Side-chain changes in a minibinder against a Brachionus phosphatase

The target was the low molecular weight phosphotyrosine protein phosphatase from Brachionus.

Target sequence: MTKHSVLFVCLGNICRSPMGEAILHDLATKQGVRDNWLIDSAGTGGHEAGSRIYSGAQRVLKKYGINYEHIARQITPQDFDKFDLILGFDVDNIRNLERIKPKNSKAEIKLVNFFNEKRKNKNIEDPWYPDTNQAFEAVYTDCLEACKTLLNEYK

Starting binder sequence: MRKLSKEERRALRAIMRFAMEEVVDYGIYWERNPSEGNPAAIFALYMAEFYLELYKAVKEIIKSS

This is the structural model for those sequences.
Amino acid sequence: MTKHSVLFVCLGNICRSPMGEAILHDLATKQGVRDNWLIDSAGTGGHEAGSRIYSGAQRVLKKYGINYEHIARQITPQDFDKFDLILGFDVDNIRNLERIKPKNSKAEIKLVNFFNEKRKNKNIEDPWYPDTNQAFEAVYTDCLEACKTLLNEYK
Amino acid sequence: MRKLSKEERRALRAIMRFAMEEVVDYGIYWERNPSEGNPAAIFALYMAEFYLELYKAVKEIIKSS
Repeated sequence: MTKHSVLFVCLGNICRSPMGEAILHDLATKQGVRDNWLIDSAGTGGHEAGSRIYSGAQRVLKKYGINYEHIARQITPQDFDKFDLILGFDVDNIRNLERIKPKNSKAEIKLVNFFNEKRKNKNIEDPWYPDTNQAFEAVYTDCLEACKTLLNEYK
Repeated sequence: MRKLSKEERRALRAIMRFAMEEVVDYGIYWERNPSEGNPAAIFALYMAEFYLELYKAVKEIIKSS
């Protein structure tokens, strides 16, 4: 039985949210606690459903030794029952998640950077439209710091 | 069609992101409001469909360049 459940959510589920998922999965595995966690990602939009992780995100993940696959999907109301913690990357994600959240759900919605003390509650900007390595590296850096804190706090 | 510069591709991608944000916004409104007999909900559905078609059209422009 898993002790913790987290869903990373961005707009399209091909860049930011799969990176957050992959990084937490990797850290939890390296710390030997992967079996305590249910980790997944989804998008507020369905426009990329069925797509693999975007190549720019994959390049950065591979640079840091993370081999990961995910197929994009749109968030569903059932996700708010399945996951106790739902993490958005920017304030637009948070706003839309709060609007989608079922009335009776106990899921907590927070920014990824809520857990990153260095950039507390700052947006993690969508790297897709600038499409530069620097933009994807910035996502990685913020997600890594947030995920380290998350694992330390949610043993 | 001519090859797009990096700046032009970024601008078109920004339009795609904007369109999809609108699809999500109107789509949420549609789902949270009863649609039957509600003109605002029906309008939201049509706006979501419009922005989805804009998204697809711009995506095709990028692909064909």

All structures and binding effects described here were predicted by computation, not measured in a laboratory.

Round 1 combined Ala14Asn/Glu21Asp/Asp25Leu/Tyr55Phe, and computed binding fell sharply. The variant could not be placed reliably on the target, so its contacts were unknown. Leucine could not have kept binder Asp25's salt bridge to target Arg99, nor phenylalanine the hydrogen bond from binder Tyr55 to target Glu48, but no single change could be blamed. The starting sequence remained the working design.

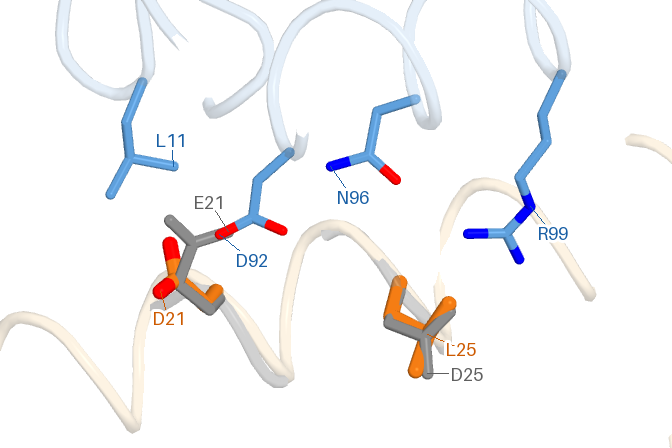
Glu21Asp and Asp25Leu laid onto the earlier pose near target Leu11, Asp92, Asn96 and Arg99, with old side chains gray, new ones orange and target residues blue. Each close-up shows one of several predicted models, with close polar atoms joined by dashes; some don't hold up in repeat predictions, and the text doesn't count them.

Round 2 tried Ile28Val, which ranked lower and was dropped. In the binder's first helix, isoleucine lay against target Asn96, Arg99 and Ile100. Valine, one carbon smaller, no longer reached Asn96, a small loss of packing that may have mattered in this version of the interface.

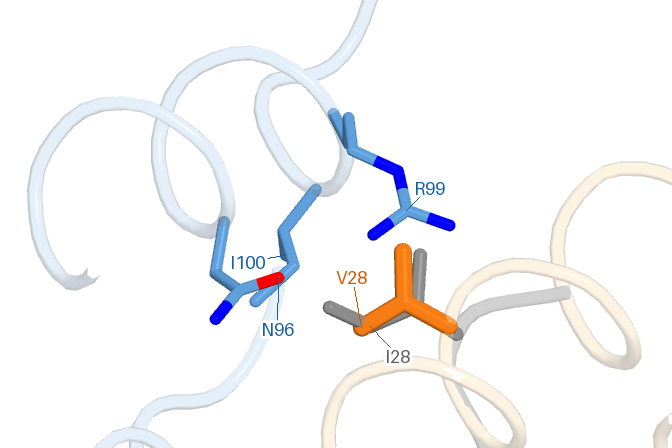
Ile28Val beside target Asn96, Arg99 and Ile100.

In round 3, Arg10Val was predicted to improve binding. Arginine, early in the first helix, had touched target Pro130, while valine met both Pro130 and Tyr129. These loop residues offered ring surfaces and no negative charge, so replacing a long, charged side chain with a compact nonpolar one plausibly suited them. Val10 entered the working design.

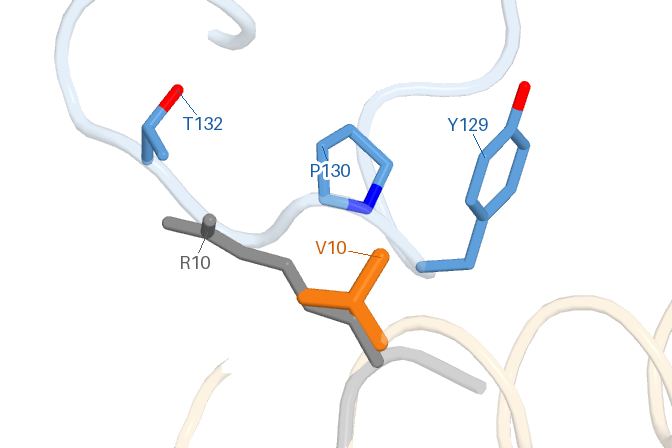
Arg10Val near target Tyr129, Pro130 and Thr132.

Met16Gln, in round 4, left computed binding about the same. Methionine rested against target Trp128, whereas the more polar glutamine only grazed it, suggesting that this packing contributed little. Met16 stayed.

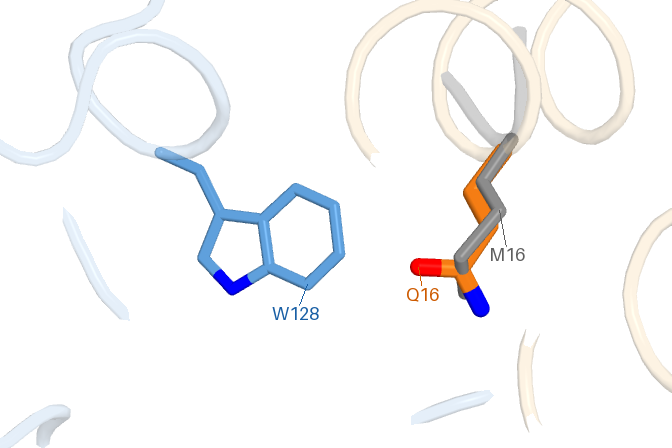
Met16Gln next to target Trp128.

Round 5 introduced Val10Lys/Trp30Tyr/Tyr46Lys/Ile62Asp, a set the calculation disfavored. Binder Lys10 kept the contact with target Tyr129 but lost Pro130. The other positions had no lasting contact with the target before or after, though putting charges in place of Tyr46 and Ile62 could have unsettled the binder's second helix. The causes could not be separated, and the set was discarded.

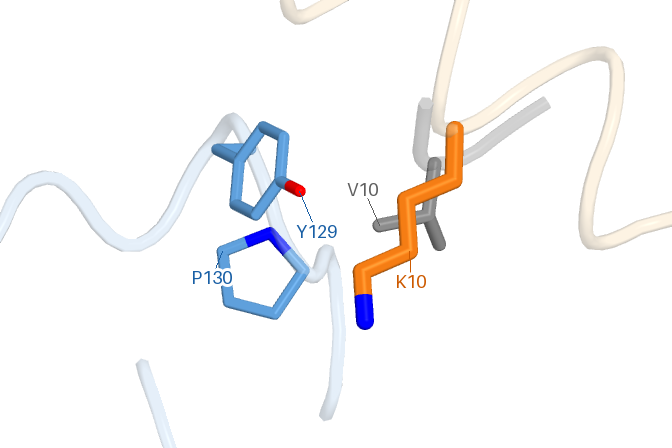
Val10Lys beside target Tyr129 and Pro130.

Round 6 tested Ala14Lys, with no clear effect on predicted binding. Alanine in the first helix already touched target Tyr129, and the longer lysine found no further partner. The working design kept alanine.

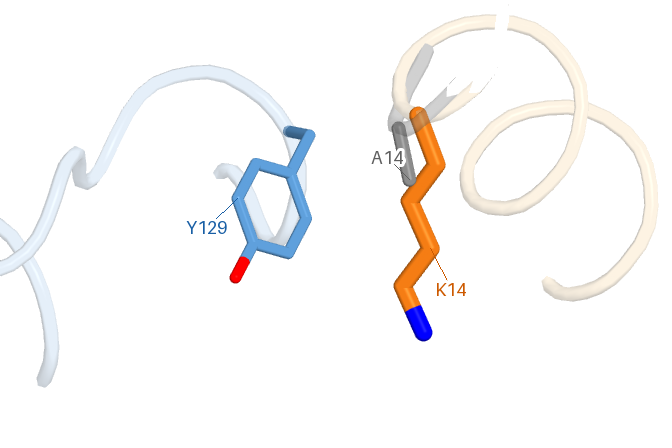
Ala14Lys next to target Tyr129.

With Ala14Arg in round 7, the ranking again held level. Arginine also lay against target Tyr129, and elsewhere a salt bridge that binder Asp25 had by then formed with target Arg95 disappeared. A positive charge at position 14 seemed to offer nothing, and it was not adopted.

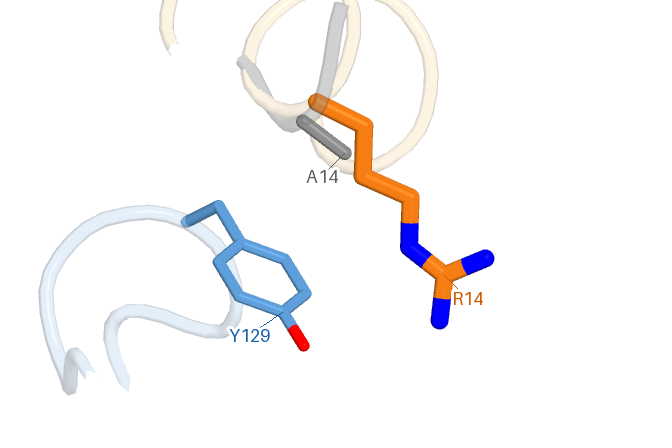
Ala14Arg next to target Tyr129.

Round 8 made the change Glu21Gln, and computed binding went up. Glutamate, midway along the first helix, had touched target Leu11 but held its negative charge close to target Asp92. Glutamine, similar in size but neutral, settled against Asp92 and hydrogen-bonded to target Asn96. Binder Asp25 also gained a hydrogen bond to Asn96, while giving up its salt bridge and backbone hydrogen bond to target Arg99. Relief of charge repulsion, together with the new bonds, probably outweighed those losses. Gln21 was carried forward.

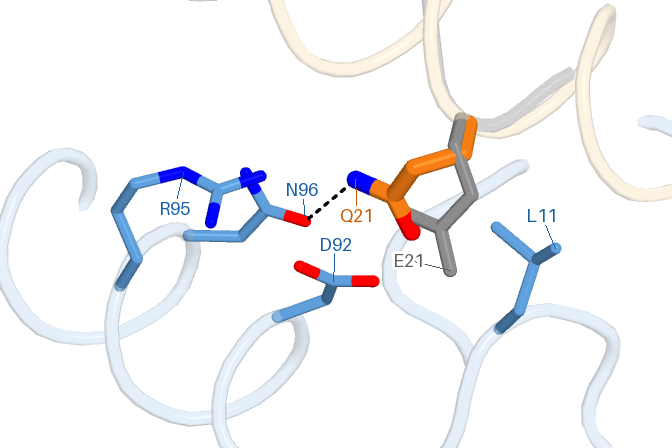
Glu21Gln among target Leu11, Asp92, Arg95 and Asn96.

Round 9 brought Arg17His/Arg32Asn/Glu36Asp/Leu52Tyr, and the variant was expected to be a stronger binder. Binder Arg17 had formed salt bridges with target Asp90, Asp92 and Asp126, but sat near the like charge of target Arg16. Histidine, shorter and usually neutral, traded both the bridges and the repulsion for a hydrogen bond to Asp126, and stayed in contact with target Leu11 and Tyr129.

Farther along that helix, binder Asn32 hydrogen-bonded to the backbone of target Arg99, a residue that Arg32 had by then merely leaned against. Binder Phe18 also came into contact with target Tyr129. Binder positions 36, in the loop, and 52, in the second helix, had no persistent target contact in either form. All four changes joined the working design, with none individually credited.

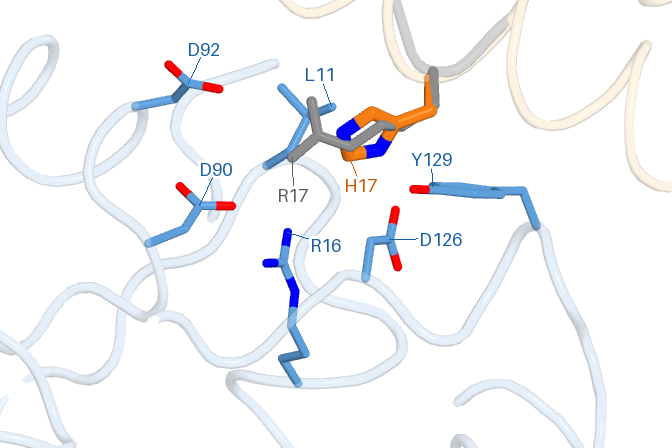
Arg17His among target Leu11, Arg16, Asp90, Asp92, Asp126 and Tyr129.

In round 10, Val24Gln was predicted to impair binding. Valine in the first helix fitted against target Thr44 and Asn96, while glutamine only brushed those residues and target Leu11, Gly45 and Gln74. Binder Gln21 and Asp25 both lost their hydrogen bonds to Asn96, with Gln21 bonding to target Asp92 instead. The longer polar side chain apparently fitted poorly and disturbed its neighbors, so Val24 was retained.

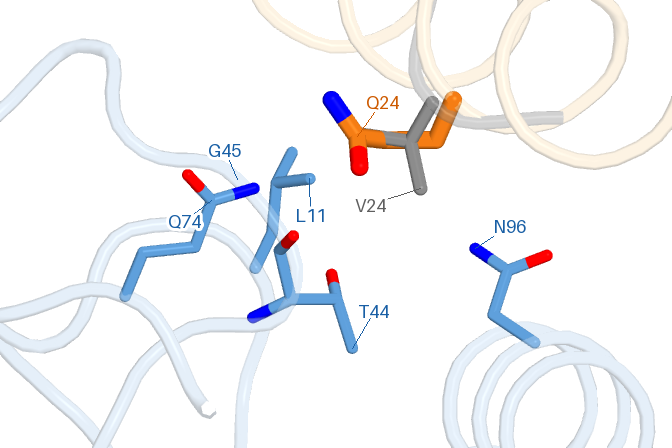
Val24Gln near target Leu11, Thr44, Gly45, Gln74 and Asn96.

Round 11 tried Ala14Trp, which the calculation neither favored nor disfavored. Tryptophan met target Tyr129 as alanine had. Binder Arg13 gained packing against target Asp131, but binder Phe18 lost touch with Tyr129, so the large ring seemed to rearrange contacts for no net benefit. It was not kept.

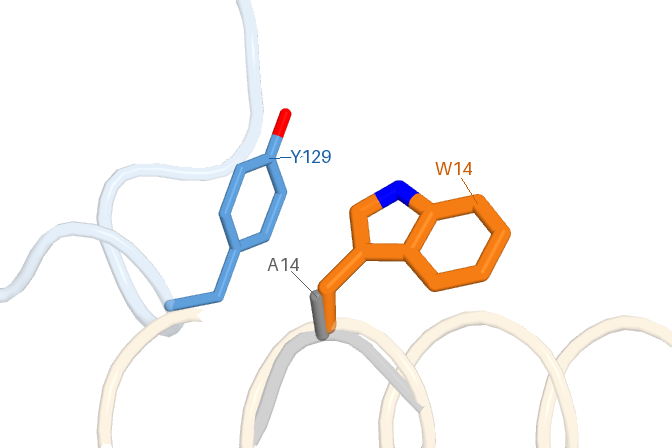
Ala14Trp next to target Tyr129.

Gln21Tyr, in round 12, ranked lower. Tyrosine lay against target Leu11 and Asp92 and hydrogen-bonded to target Arg16, Asp90 and Asn93. However, glutamine's bond to target Asn96 was gone, and binder His17 lost contact with Leu11. The ring may have crowded the site, and burying polar groups can cost more than new hydrogen bonds repay. Gln21 stayed.

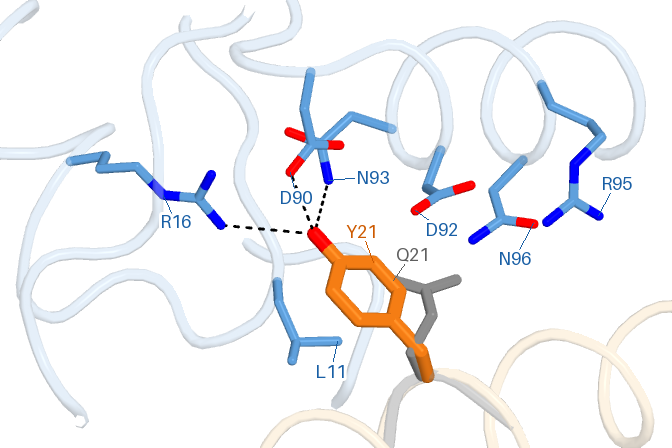
Gln21Tyr among target Leu11, Arg16, Asp90, Asp92, Asn93, Arg95 and Asn96.

Round 13 combined Val10Ala/His17Trp/Phe18Leu/Gln21Glu, and the result was expected to be a much weaker binder. Binder Ala10 left target Pro130 and only skimmed Tyr129. Binder Trp17 kept the hydrogen bond to target Asp126, but neither it nor binder Leu18 held on to Tyr129. Binder Glu21 placed a negative charge near target Asp90 and Asp92, and the hydrogen bonds from positions 21 and 25 to target Asn96 vanished. Round 8 made the glutamate a likely contributor, although its share was not isolated here. The set was rejected.

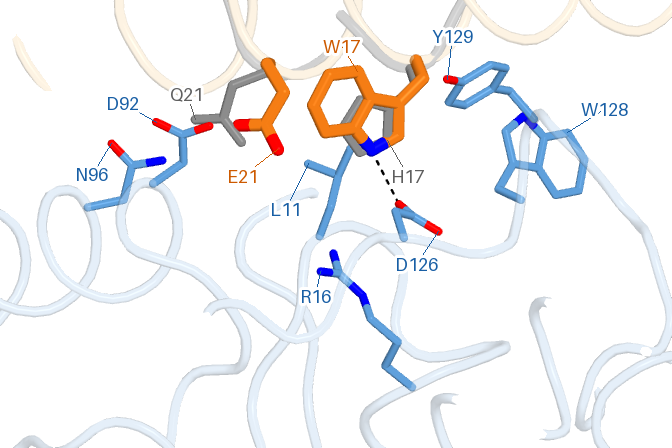
His17Trp and Gln21Glu near target Leu11, Arg16, Asp92, Asn96, Asp126, Trp128 and Tyr129.

Round 14 tested Phe18Pro, which the calculation strongly disfavored. Phenylalanine had rested against target Tyr129, and the proline variant yielded no dependable bound structure. Proline cannot donate the backbone hydrogen bond a helix needs, so it probably distorted the first helix, which carried most of the interface. Phe18 remained.

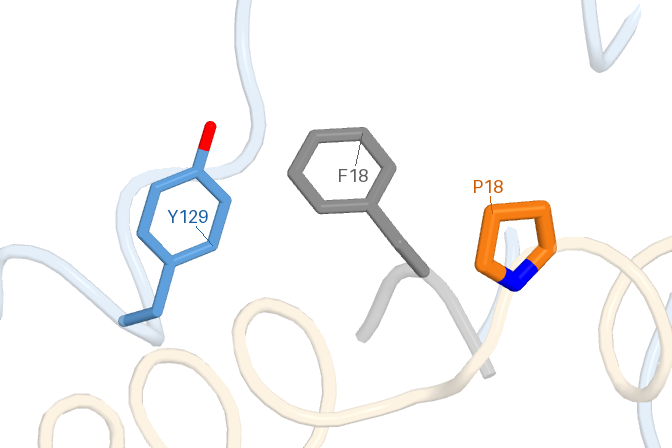
Phe18Pro laid onto the earlier pose beside target Tyr129.

Computed binding went down with Arg13Ser in round 15. The binder's arginine formed a salt bridge with target Asp131 and hydrogen bonds with target Tyr54 and the backbone of Trp128. Serine still touched target Trp128 and Tyr129 but made none of those polar links, presumably because it lacked both the reach and the charge. Arg13 was preserved.

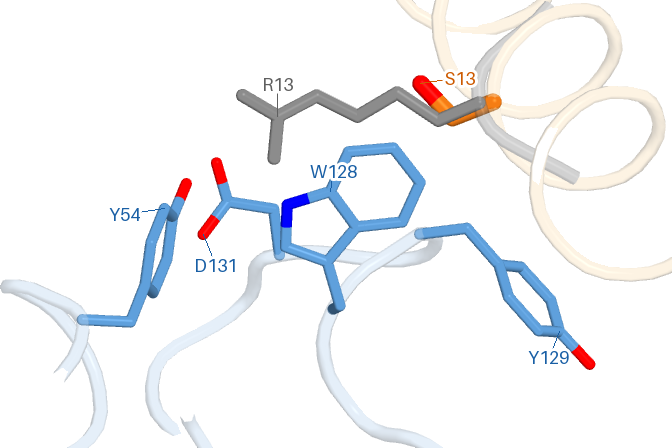
Arg13Ser among target Tyr54, Trp128, Tyr129 and Asp131.

In round 16, Ala14Tyr made little difference to predicted binding. Like tryptophan, tyrosine touched target Tyr129, while binder Phe18 lost that contact and binder Arg13 gained packing against target Asp131. Position 14 appeared to tolerate bulk without profiting from it, and alanine stayed.

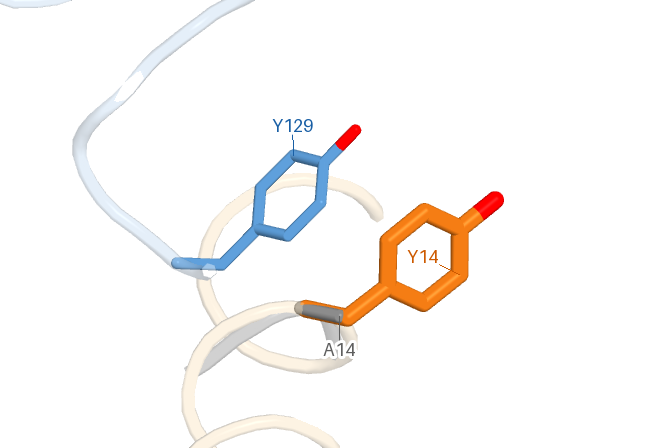
Ala14Tyr next to target Tyr129.

Round 17 repeated Ile28Val, which this time ranked about level with the working design. As in round 2, valine kept target Arg99 and Ile100 and lost Asn96. Its own contacts did not explain the different outcome, though the hydrogen bonds that binder Gln21 and Asp25 now made to Asn96 may have cushioned the loss. Ile28 was kept.

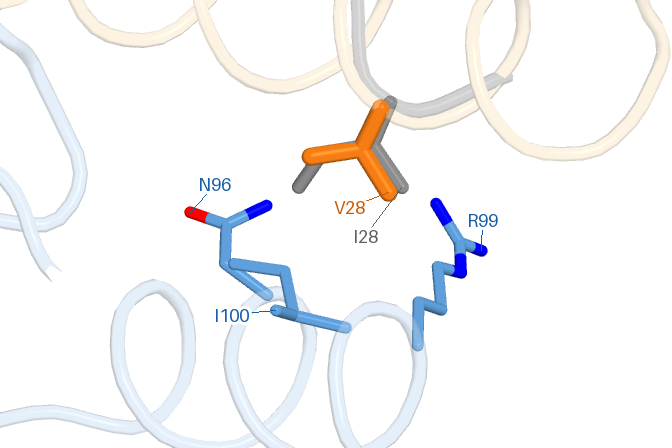
Ile28Val beside target Asn96, Arg99 and Ile100.

Round 18 tried Val10Ala alone, and computed binding was essentially unchanged. Valine had lain against target Pro130, whereas alanine made only glancing contact with it and Tyr129. Binder Arg9 gained a salt bridge to target Asp131, which may have compensated. This suggested that the benefit in round 3 owed more to removing arginine than to valine's packing, and that Ala10 alone did not explain round 13. Val10 stayed.

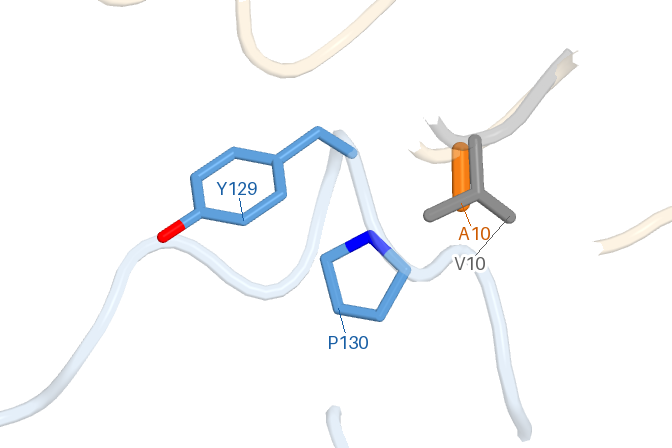
Val10Ala beside target Tyr129 and Pro130.

The best design was therefore the one reached in round 9, carrying Arg10Val/Arg17His/Glu21Gln/Arg32Asn/Glu36Asp/Leu52Tyr. It ranked far higher than the starting binder, and its interface was predicted with confidence.

Final binder sequence: MRKLSKEERVALRAIMHFAMQEVVDYGIYWENNPSDGNPAAIFALYMAEFYYELYKAVKEIIKSS

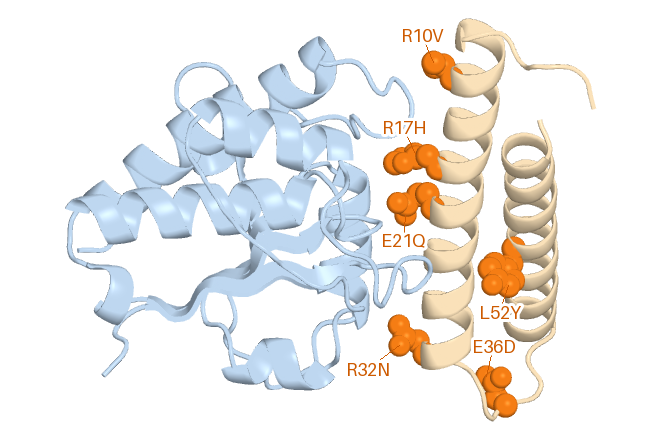
The whole final complex, with the target pale blue, the binder pale orange and side chains that differ from the start shown as orange spheres.

Overall, the predictions favored an unbroken first helix lying across the target. Near its start, they preferred a small nonpolar residue at binder position 10, beside target Pro130, and the long, positive Arg13 to link target Tyr54, Trp128 and Asp131. In the middle, they favored neutral Gln21 beside target Asp92 and compact Val24 against target Thr44 and Asn96. Farther along, isoleucine was the safer choice at position 28, against target Arg99 and Ile100.

His17, bonded to target Asp126, and Asn32, bonded to the backbone of target Arg99, were favored only as part of a group. Binder Asp25 engaged target Arg95 and Asn96, and binder Met20 and Tyr55 rested against target His47, but none of them was varied alone. Position 14 accepted small, basic and aromatic side chains alike, and position 16 tolerated glutamine.

The calculations argued against a negative charge or a bulky ring at binder position 21, a long polar side chain at 24, a short one at 13, and proline within the binding helix. On this target, they favored matching size and charge to each site over simply adding contacts.